Mutating a nanobody against D,D-heptose 1,7-bisphosphate phosphatase

A lone tryptophan, set in a helix, marks the site that this nanobody faces on bacterial D,D-heptose 1,7-bisphosphate phosphatase. The rest of the site mixes prolines and aliphatic side chains with polar and acidic ones.

Target sequence: MWRTAKGGERLSEKKARPAVFLDRDGVINVDPVEFVTRPEELQLIPSSAEAIARFNAAGVPVIVCSNQSGVARGLYTMQTLEQISERLQQMLGEYGARIDAFYYCPHDDADNCDCRKPRPGLLLRAAQAHGIALERSVFVGDSWRDIVAGRAARVKTVLVLSGHVKPEMLDSAEIQQHPPDHVAPDLQGAAEWILHQVNSCE

Starting nanobody (VHH): EVQLVESGGGLVQAGGSLRLSCVASGINSNIRYMAWYRQPPGNERDWVATITRWGISYADSVKGRFTVSRDNAKNTLYLQMNSLEPEDTATYYCWDILRNIWGQGTLVTVSS

This is the structural model for those sequences.
């Protein structure tokens, strides 16, 4: 009997596990000028799919955390967003890769929600739902918002330059106050560093 | 505008050493935010080392054997490679992070 938890504090034979958290646009798929509004607009970054397959092979959960304010702006629905996610899974499957869960914030700034990055709400919800040790995890994004969100959740952060983000962002006030733990050209270029972080206790 | 030129590659026996150079040229060239990557034959580029204002970091496979340094007066980034192994065989590239510019690469071959 390896699980004898009582009320209040829980005891478990298995401790919380690390994960790789990913922004979607500019990390997994080519960053759109404005929004991906239909499944057929999605353009995969093939080297990102190869990196995700490596994370899958290492047994590390891969979880998407993405702002999708196009929903609040009426550009597409939550149902359309689900269809886009299903299309992404199909394209990744051609590379032997898979996303384990998707977390989206459908809000705009005016909604004053707790999940829109740079707020950490998506990371916190995913960690609670999947038993993730955030301090042993990595969040990869292409924007200062991703870095600030990851740091607020105490997740190690990687900034990739594969989105619309310009290299000059490294000198921005936001990044200077909240530096990323690693910088890479794209997700594939970060993969070895990421695996080192998430496997350091094994 | 800004150009990066790697040099110092070649054939070396296992256990040997090489020093790679990456010379940055052009107006406003700067070597404060730089990285080394390598591409083994038939494989993807792999991260080797990064130097920024926040510090220097190395891939596990090269820690203790490789050292990054720079000479600001010569605008040159170095990779000192010691205790070379056949698995280190690759084309080595330097990357200017701020400008997102890559060099053309220098081939390192480590024979057993």
């Amino acid at each position: 009997m390896w699980r004898t938890a009582k009320g209040g504090e829980r005891l478990s034979e298995k401790k919380a596990r690390p994960a790789v958290f990913l922004d979607r646009d500019g990390v997994i798929n080519v960053d759109p000028v404005e929004f991906v509004t239909r499944p057929e607009e999605l353009q995969l970054i093939p080297s990102s799919a190869e990196a995700i397959a490596r994370f899958n092979a290492a047994g590390v959960p891969v979880i998407v955390c993405s702002n999708q304010s196009g929903v609040a702006r009426g550009l597409y629905t939550m149902q359309t967003l689900e269809q886009i996610s299903e299309r992404l899974q199909q394209m990744l499957g051609e590379y032997g890769a898979r996303i384990d869960a998707f977390y989206y914030c459908p809000h705009d700034d005016a909604d004053n929600c707790d999940c829109r990055k740079p707020r950490p709400g998506l990371l916190l919800r995913a960690a609670q739902a999947h038993g993730i040790a955030l301090e042993r995890s990595v969040f990869v994004g292409d924007s200062w918002r991703d870095i600030v969100a990851g740091r607020a959740a105490r997740v190690k952060t990687v900034l990739v330059l594969s989105g619309h983000v310009k290299p000059e962002m490294l000198d921005s006030a936001e990044i200077q106050q909240h530096p990323p733990d690693h910088v890479a050209p794209d997700l594939q270029g970060a993969a070895e560093w990421i695996l080192h972080q998430v496997n350091s206790c094994e | 505008e800004v150009q990066l030129v790697e040099s110092g590659g070649g054939l070396v026996q296992a256990g040997g050493s090489l020093r790679l150079s990456c010379v940055a040229s052009g107006i406003n060239s700067n070597i404060r935010y730089m990285a080394w990557y390598r591409q083994p034959p038939g494989n993807e580029r792999d991260w080797v080392a990064t130097i920024t204002r926040w510090g220097i970091s190395y891939a596990d496979s090269v820690k203790g054997r490789f050292t990054v340094s720079r000479d600001n007066a010569k605008n040159t980034l170095y990779l000192q490679m010691n205790s070379l192994e056949p698995e280190d065989t690759a084309t080595y590239y330097c990357w200017d992070i701020l400008r997102n510019i890559w060099g053309q690469g220098t081939l390192v071959t480590v024979s057993s």

Nothing here is measured: every structure and every effect on binding comes from computational prediction. Residues are numbered sequentially along each chain, with no antibody numbering scheme.

At the start, the nanobody's framework supplies much of the interface. Its W47 lies against that tryptophan, target W193, and against H182, while its Y37 and W102 meet target P185. In CDR2, W54 rests on target I175, P179 and P180, and in CDR3, W95 covers target L161, V183, A184 and P185. Each trial mutates the nanobody and is compared with the template, meaning the best design so far.

Trial 1. Is the variant with R53N in CDR2 and L98M in CDR3 going to bind the target worse? Result: No, it is predicted to bind far better. Binder R53 leans on target Q176, whereas the shorter N53 forms a hydrogen bond with it. Binder L98 touches target L170, and the longer, flexible methionine reaches P167 as well. Binder Y33 also gains a hydrogen bond to Q176. Polar pairing and wider nonpolar contact may both help, but neither mutation is tested alone. Both go into the template.

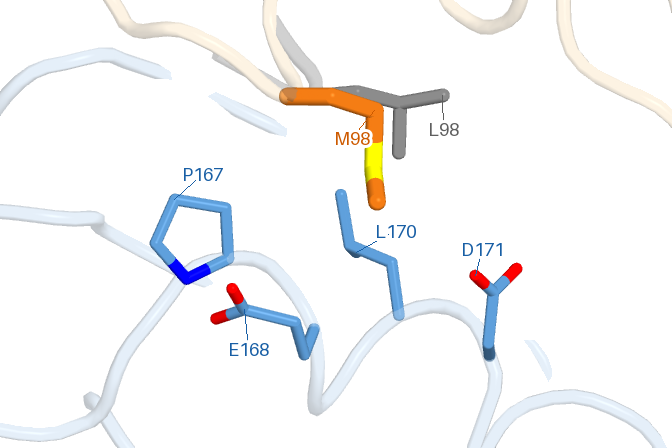
L98M is shown near target P167, E168, L170 and D171, with the old side chain gray, the new one orange and the target's residues blue. Throughout, dashed lines are the polar contacts of just the one model drawn; a bond that most other predictions lack is treated as absent in the text.

Trial 2. Does Y33W in CDR1, together with I97L in CDR3, rate as positive, negative or null for affinity? Result: Strongly negative, by prediction. Binder Y33 sits against target L170 and hydrogen bonds to D171 and Q176. Tryptophan keeps L170 and adds V183, but it has no hydroxyl and loses those bonds. Binder residue 97 shifts from target L170 to V183, while binder W95 loses V183. The lost polar contacts or crowding around V183 could be responsible. The template is unchanged.

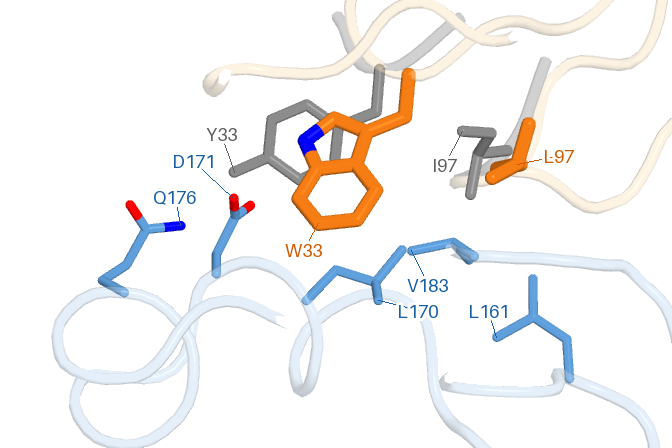
Y33W and I97L are shown with target L161, L170, D171, Q176 and V183.

Trial 3. True or false: N53G and W54F, both in CDR2, strengthen binding? Result: False; predicted binding gets weaker. Glycine gives up the hydrogen bond from binder N53 to target Q176. The smaller ring of binder F54 keeps target P179 and meets Q176, but no longer covers I175 or P180. Binder Y33 also loses its bond to target D171. Either mutation could account for the decline, and neither is kept.

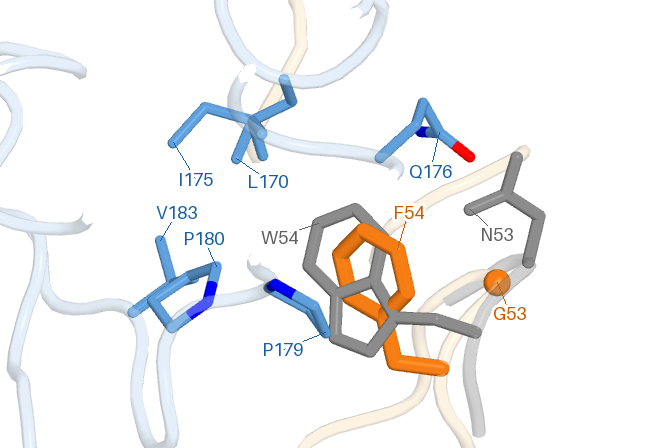
N53G and W54F appear beside target I175, Q176, P179 and P180.

Trial 4. Is the interaction likely to be reinforced by N100Q in CDR3? Result: Yes, it is predicted to be reinforced. Binder N100 has no lasting contact with the target, whereas Q100 settles against target L161 and P167. Glutamine carries the same amide on a chain one methylene longer, so the extra reach probably explains the gain. Q100 joins the template.

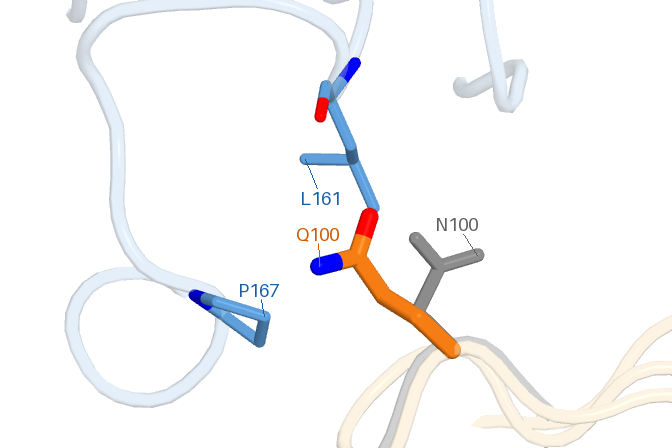
N100Q is shown with target L161 and P167.

Trial 5. Assume Y33F in CDR1 and M98L in CDR3 are introduced. Is binding predicted to drop? Result: Yes, it is predicted to drop sharply. Binder F33 still touches target L170, but without the hydroxyl it cannot bond to D171 or Q176. Returning binder residue 98 to leucine keeps L170 and loses target P167, which binder Q100 also leaves. Polar and nonpolar contacts go together, so their shares of the loss cannot be separated. The template stays.

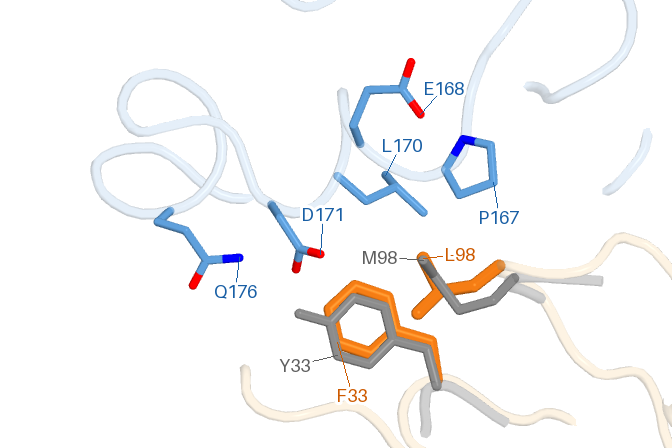
Y33F and M98L are drawn among target P167, E168, L170, D171 and Q176.

Trial 6. Which direction does binding move with R32K in CDR1? Result: Nowhere; the prediction stays about flat. Binder R32 forms a salt bridge with target D171, and lysine does the same, which suggests that either positive side chain serves. Binder Y33 adds some packing against D171, with no evident benefit. The template retains R32.

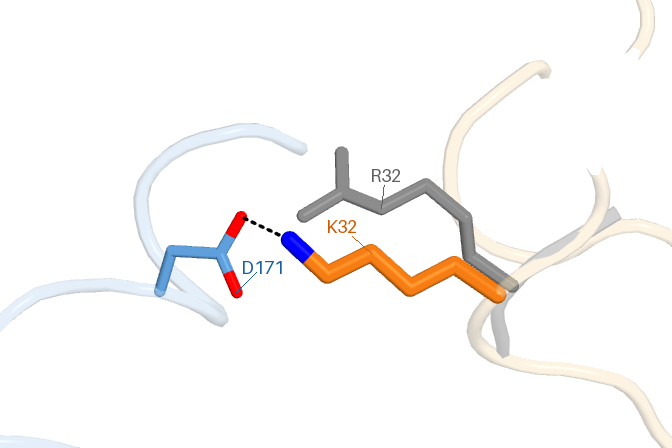
R32K is shown beside target D171.

Trial 7. Is the variant with R32N in CDR1 and W95F in CDR3 going to bind worse? Result: Yes, far worse in the prediction. Neutral N32 loses the salt bridge to target D171. Binder W95 spans target L161, A184 and P185, while the smaller F95 finds no stable contact. Binder Q100 also leaves L161 and binder W102 leaves P185, although binder W54 picks up target V183. Losing the charge and losing the broad ring may both matter. Neither mutation is carried forward.

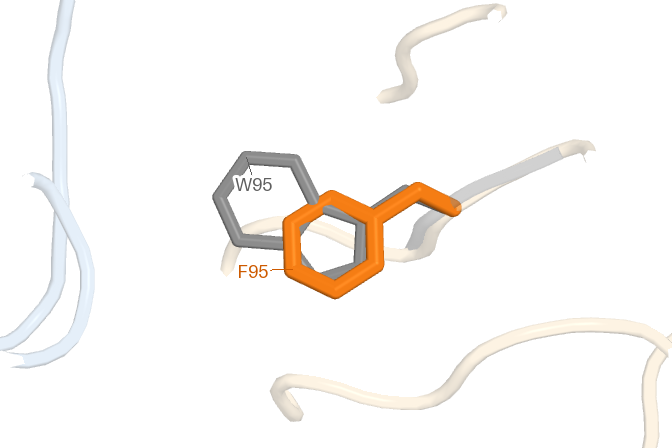
W95F is shown with the old binder laid onto the new pose, where no target residue is close enough to be drawn.

Trial 8. Does M98V in CDR3 rate as positive, negative or null for affinity? Result: Negative, according to the prediction. Binder M98 lies against target P167 and L170, which valine only grazes. The short, branched side chain seems unable to reach across to this nonpolar patch. Binder E44 also comes near target E50, a pairing of like charges. The template keeps M98.

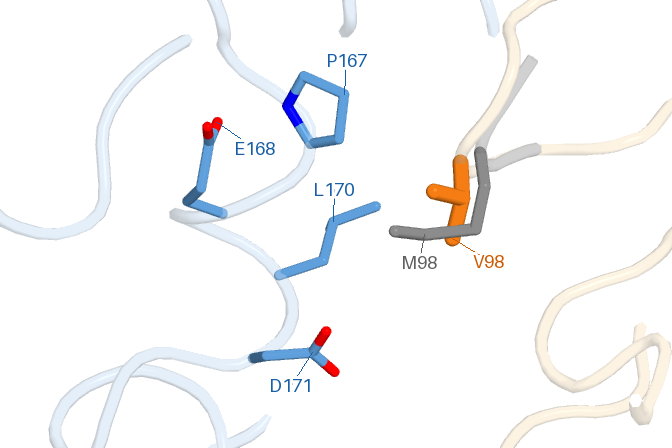
M98V appears with target P167, E168, L170 and D171.

Trial 9. True or false: W54L in CDR2 with Q100R in CDR3 strengthens binding? Result: False; predicted binding gets much weaker. In the template, W54 covers target I175, P179 and P180, and Q100 meets target L161 and P167. The variant cannot be placed reliably on the target, so its contacts offer no explanation. A missing ring or a new charge beside nonpolar residues is a plausible cause. Both mutations are dropped.

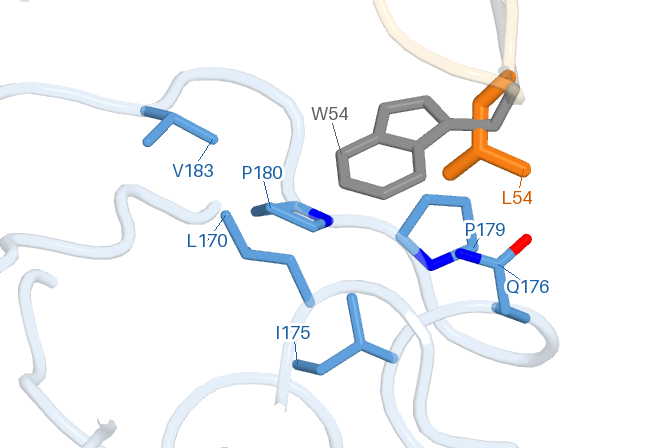
W54L is shown with the variant laid onto the earlier design's pose, near target I175, Q176, P179 and P180.

Trial 10. Is the interaction likely to be reinforced by N53H in CDR2 plus M98V in CDR3? Result: No, it is predicted to be badly undermined. Binder V98 again only brushes target P167 and L170, while binder H53 preserves the hydrogen bond to target Q176. The loss exceeds that of M98V alone, suggesting that histidine adds a cost in this pairing, though the contacts do not show why. The template stands.

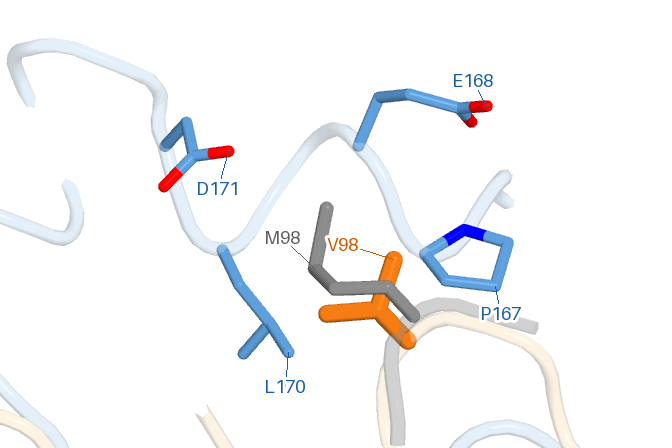
M98V is drawn near target P167, E168, L170 and D171.

Trial 11. Assume W54I in CDR2 and I97W in CDR3 are introduced. Is binding predicted to drop? Result: Yes, a steep drop is predicted. Isoleucine removes the binder ring that lies on target I175, P179 and P180. Tryptophan adds bulk where binder I97 now only skims target L161, P167, L170 and V183. No dependable arrangement of the complex emerges, so the cause is uncertain, although every replacement of W54 so far accompanies a decline. The template is unchanged.

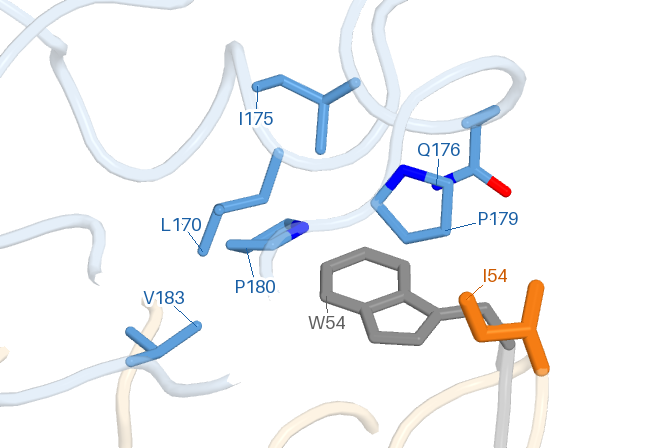
W54I is shown with the variant placed on the earlier design's pose, beside target I175, Q176, P179 and P180.

Trial 12. Which direction does binding move with Y33T in CDR1 and I97M in CDR3? Result: Far downward, as modelled. Binder T33 hardly reaches target L170 and loses tyrosine's bonds to D171 and Q176. Threonine has a hydroxyl, but apparently holds it too close to the backbone. Binder M97 makes firmer contact with target V183 than isoleucine does, which does not rescue the pair. Neither is kept.

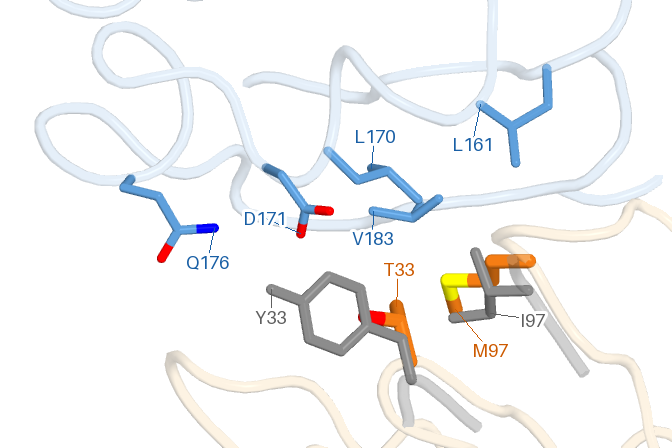
Y33T and I97M appear among target L161, L170, D171, Q176 and V183.

Trial 13. Is the variant with only Y33W in CDR1 going to bind worse? Result: Yes, it is expected to bind worse. The larger ring moves from target L170 to I175 and V183, giving up the hydrogen bonds to D171 and Q176. Binder M98 loses target P167, and binder E44 nears the like-charged target E50. Extra aromatic surface seems a poor substitute for tyrosine's fit and hydroxyl. Y33 remains in the template.

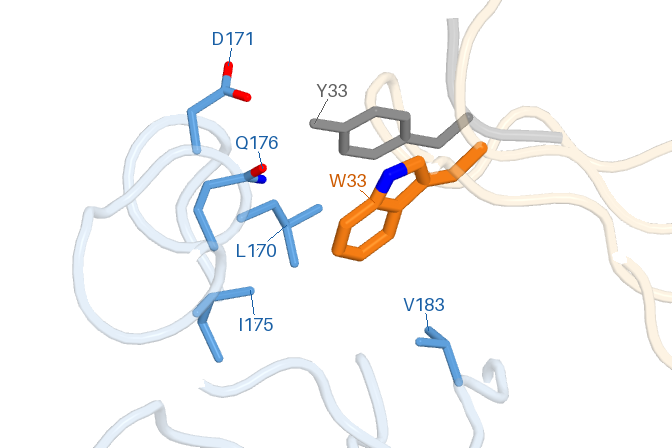
Y33W is shown with target L170, D171, I175, Q176 and V183.

Trial 14. Does Y33H in CDR1 rate as positive, negative or null for affinity? Result: Negative, as computed. Like tyrosine, binder H33 rests on target L170 and bonds to D171, but it misses Q176. The shorter ring may fit less well between these residues, so being aromatic and polar appears insufficient. The template again keeps Y33.

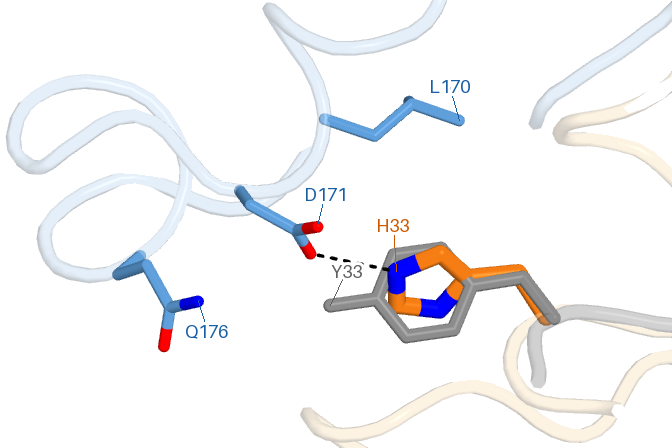
Y33H is drawn beside target L170, D171 and Q176.

Trial 15. True or false: T52L and N53S, both in CDR2, strengthen binding? Result: True, predicted binding improves. Binder T52 has no consistent partner, whereas the larger, nonpolar leucine reaches target V183. Binder S53 maintains asparagine's hydrogen bond to target Q176. The gain comes even though binder Q100 leaves target L161 and binder E44 approaches target E50. The new leucine contact is a plausible reason, but serine may contribute too. Both mutations enter the template.

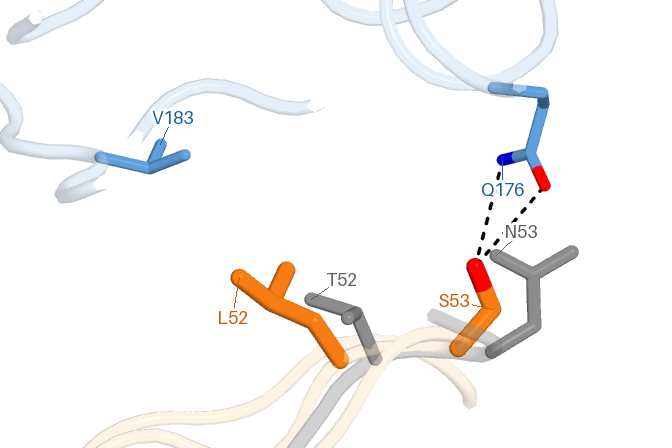
T52L and N53S are shown with target Q176 and V183.

The best design overall is the one from trial 15. It differs from the start by T52L, R53S, L98M and N100Q, and is predicted to bind far better, with a confidently modelled interface.

Final sequence: EVQLVESGGGLVQAGGSLRLSCVASGINSNIRYMAWYRQPPGNERDWVATILSWGISYADSVKGRFTVSRDNAKNTLYLQMNSLEPEDTATYYCWDIMRQIWGQGTLVTVSS

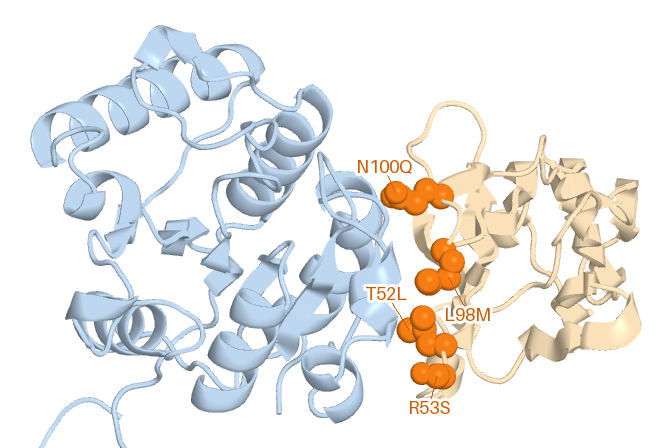
The whole final complex is shown with the target pale blue, the binder pale orange and the side chains that differ from the start as orange spheres.

What does this target want from a binder? The predictions favor broad aromatic side chains over its prolines and neighboring nonpolar residues: binder W54 on target I175, P179 and P180, and binder W95 on target L161, A184 and P185. Both are replaced only alongside other mutations, so their individual importance is inferred. Framework Y37, W47 and W102 extend this aromatic surface but go untested.

Around that core, the predictions favor side chains with enough reach, namely binder M98 and Q100 at target P167. They also favor binder L52 on target V183, paired with a small hydrogen-bonding residue at 53 for target Q176. Target D171 is well served by arginine or lysine at binder 32 and by tyrosine at 33, which also rests on target L170. The bond from Y33 to Q176 is not seen in the final model, so it may not be the whole reason tyrosine is preferred.

The predictions argue against replacing binder Y33 or shortening M98. With less certainty, because the evidence comes from paired mutations, they also disfavor shrinking W54 or W95, removing the charge at 32, putting glycine or histidine at 53, replacing I97, and placing arginine at 100.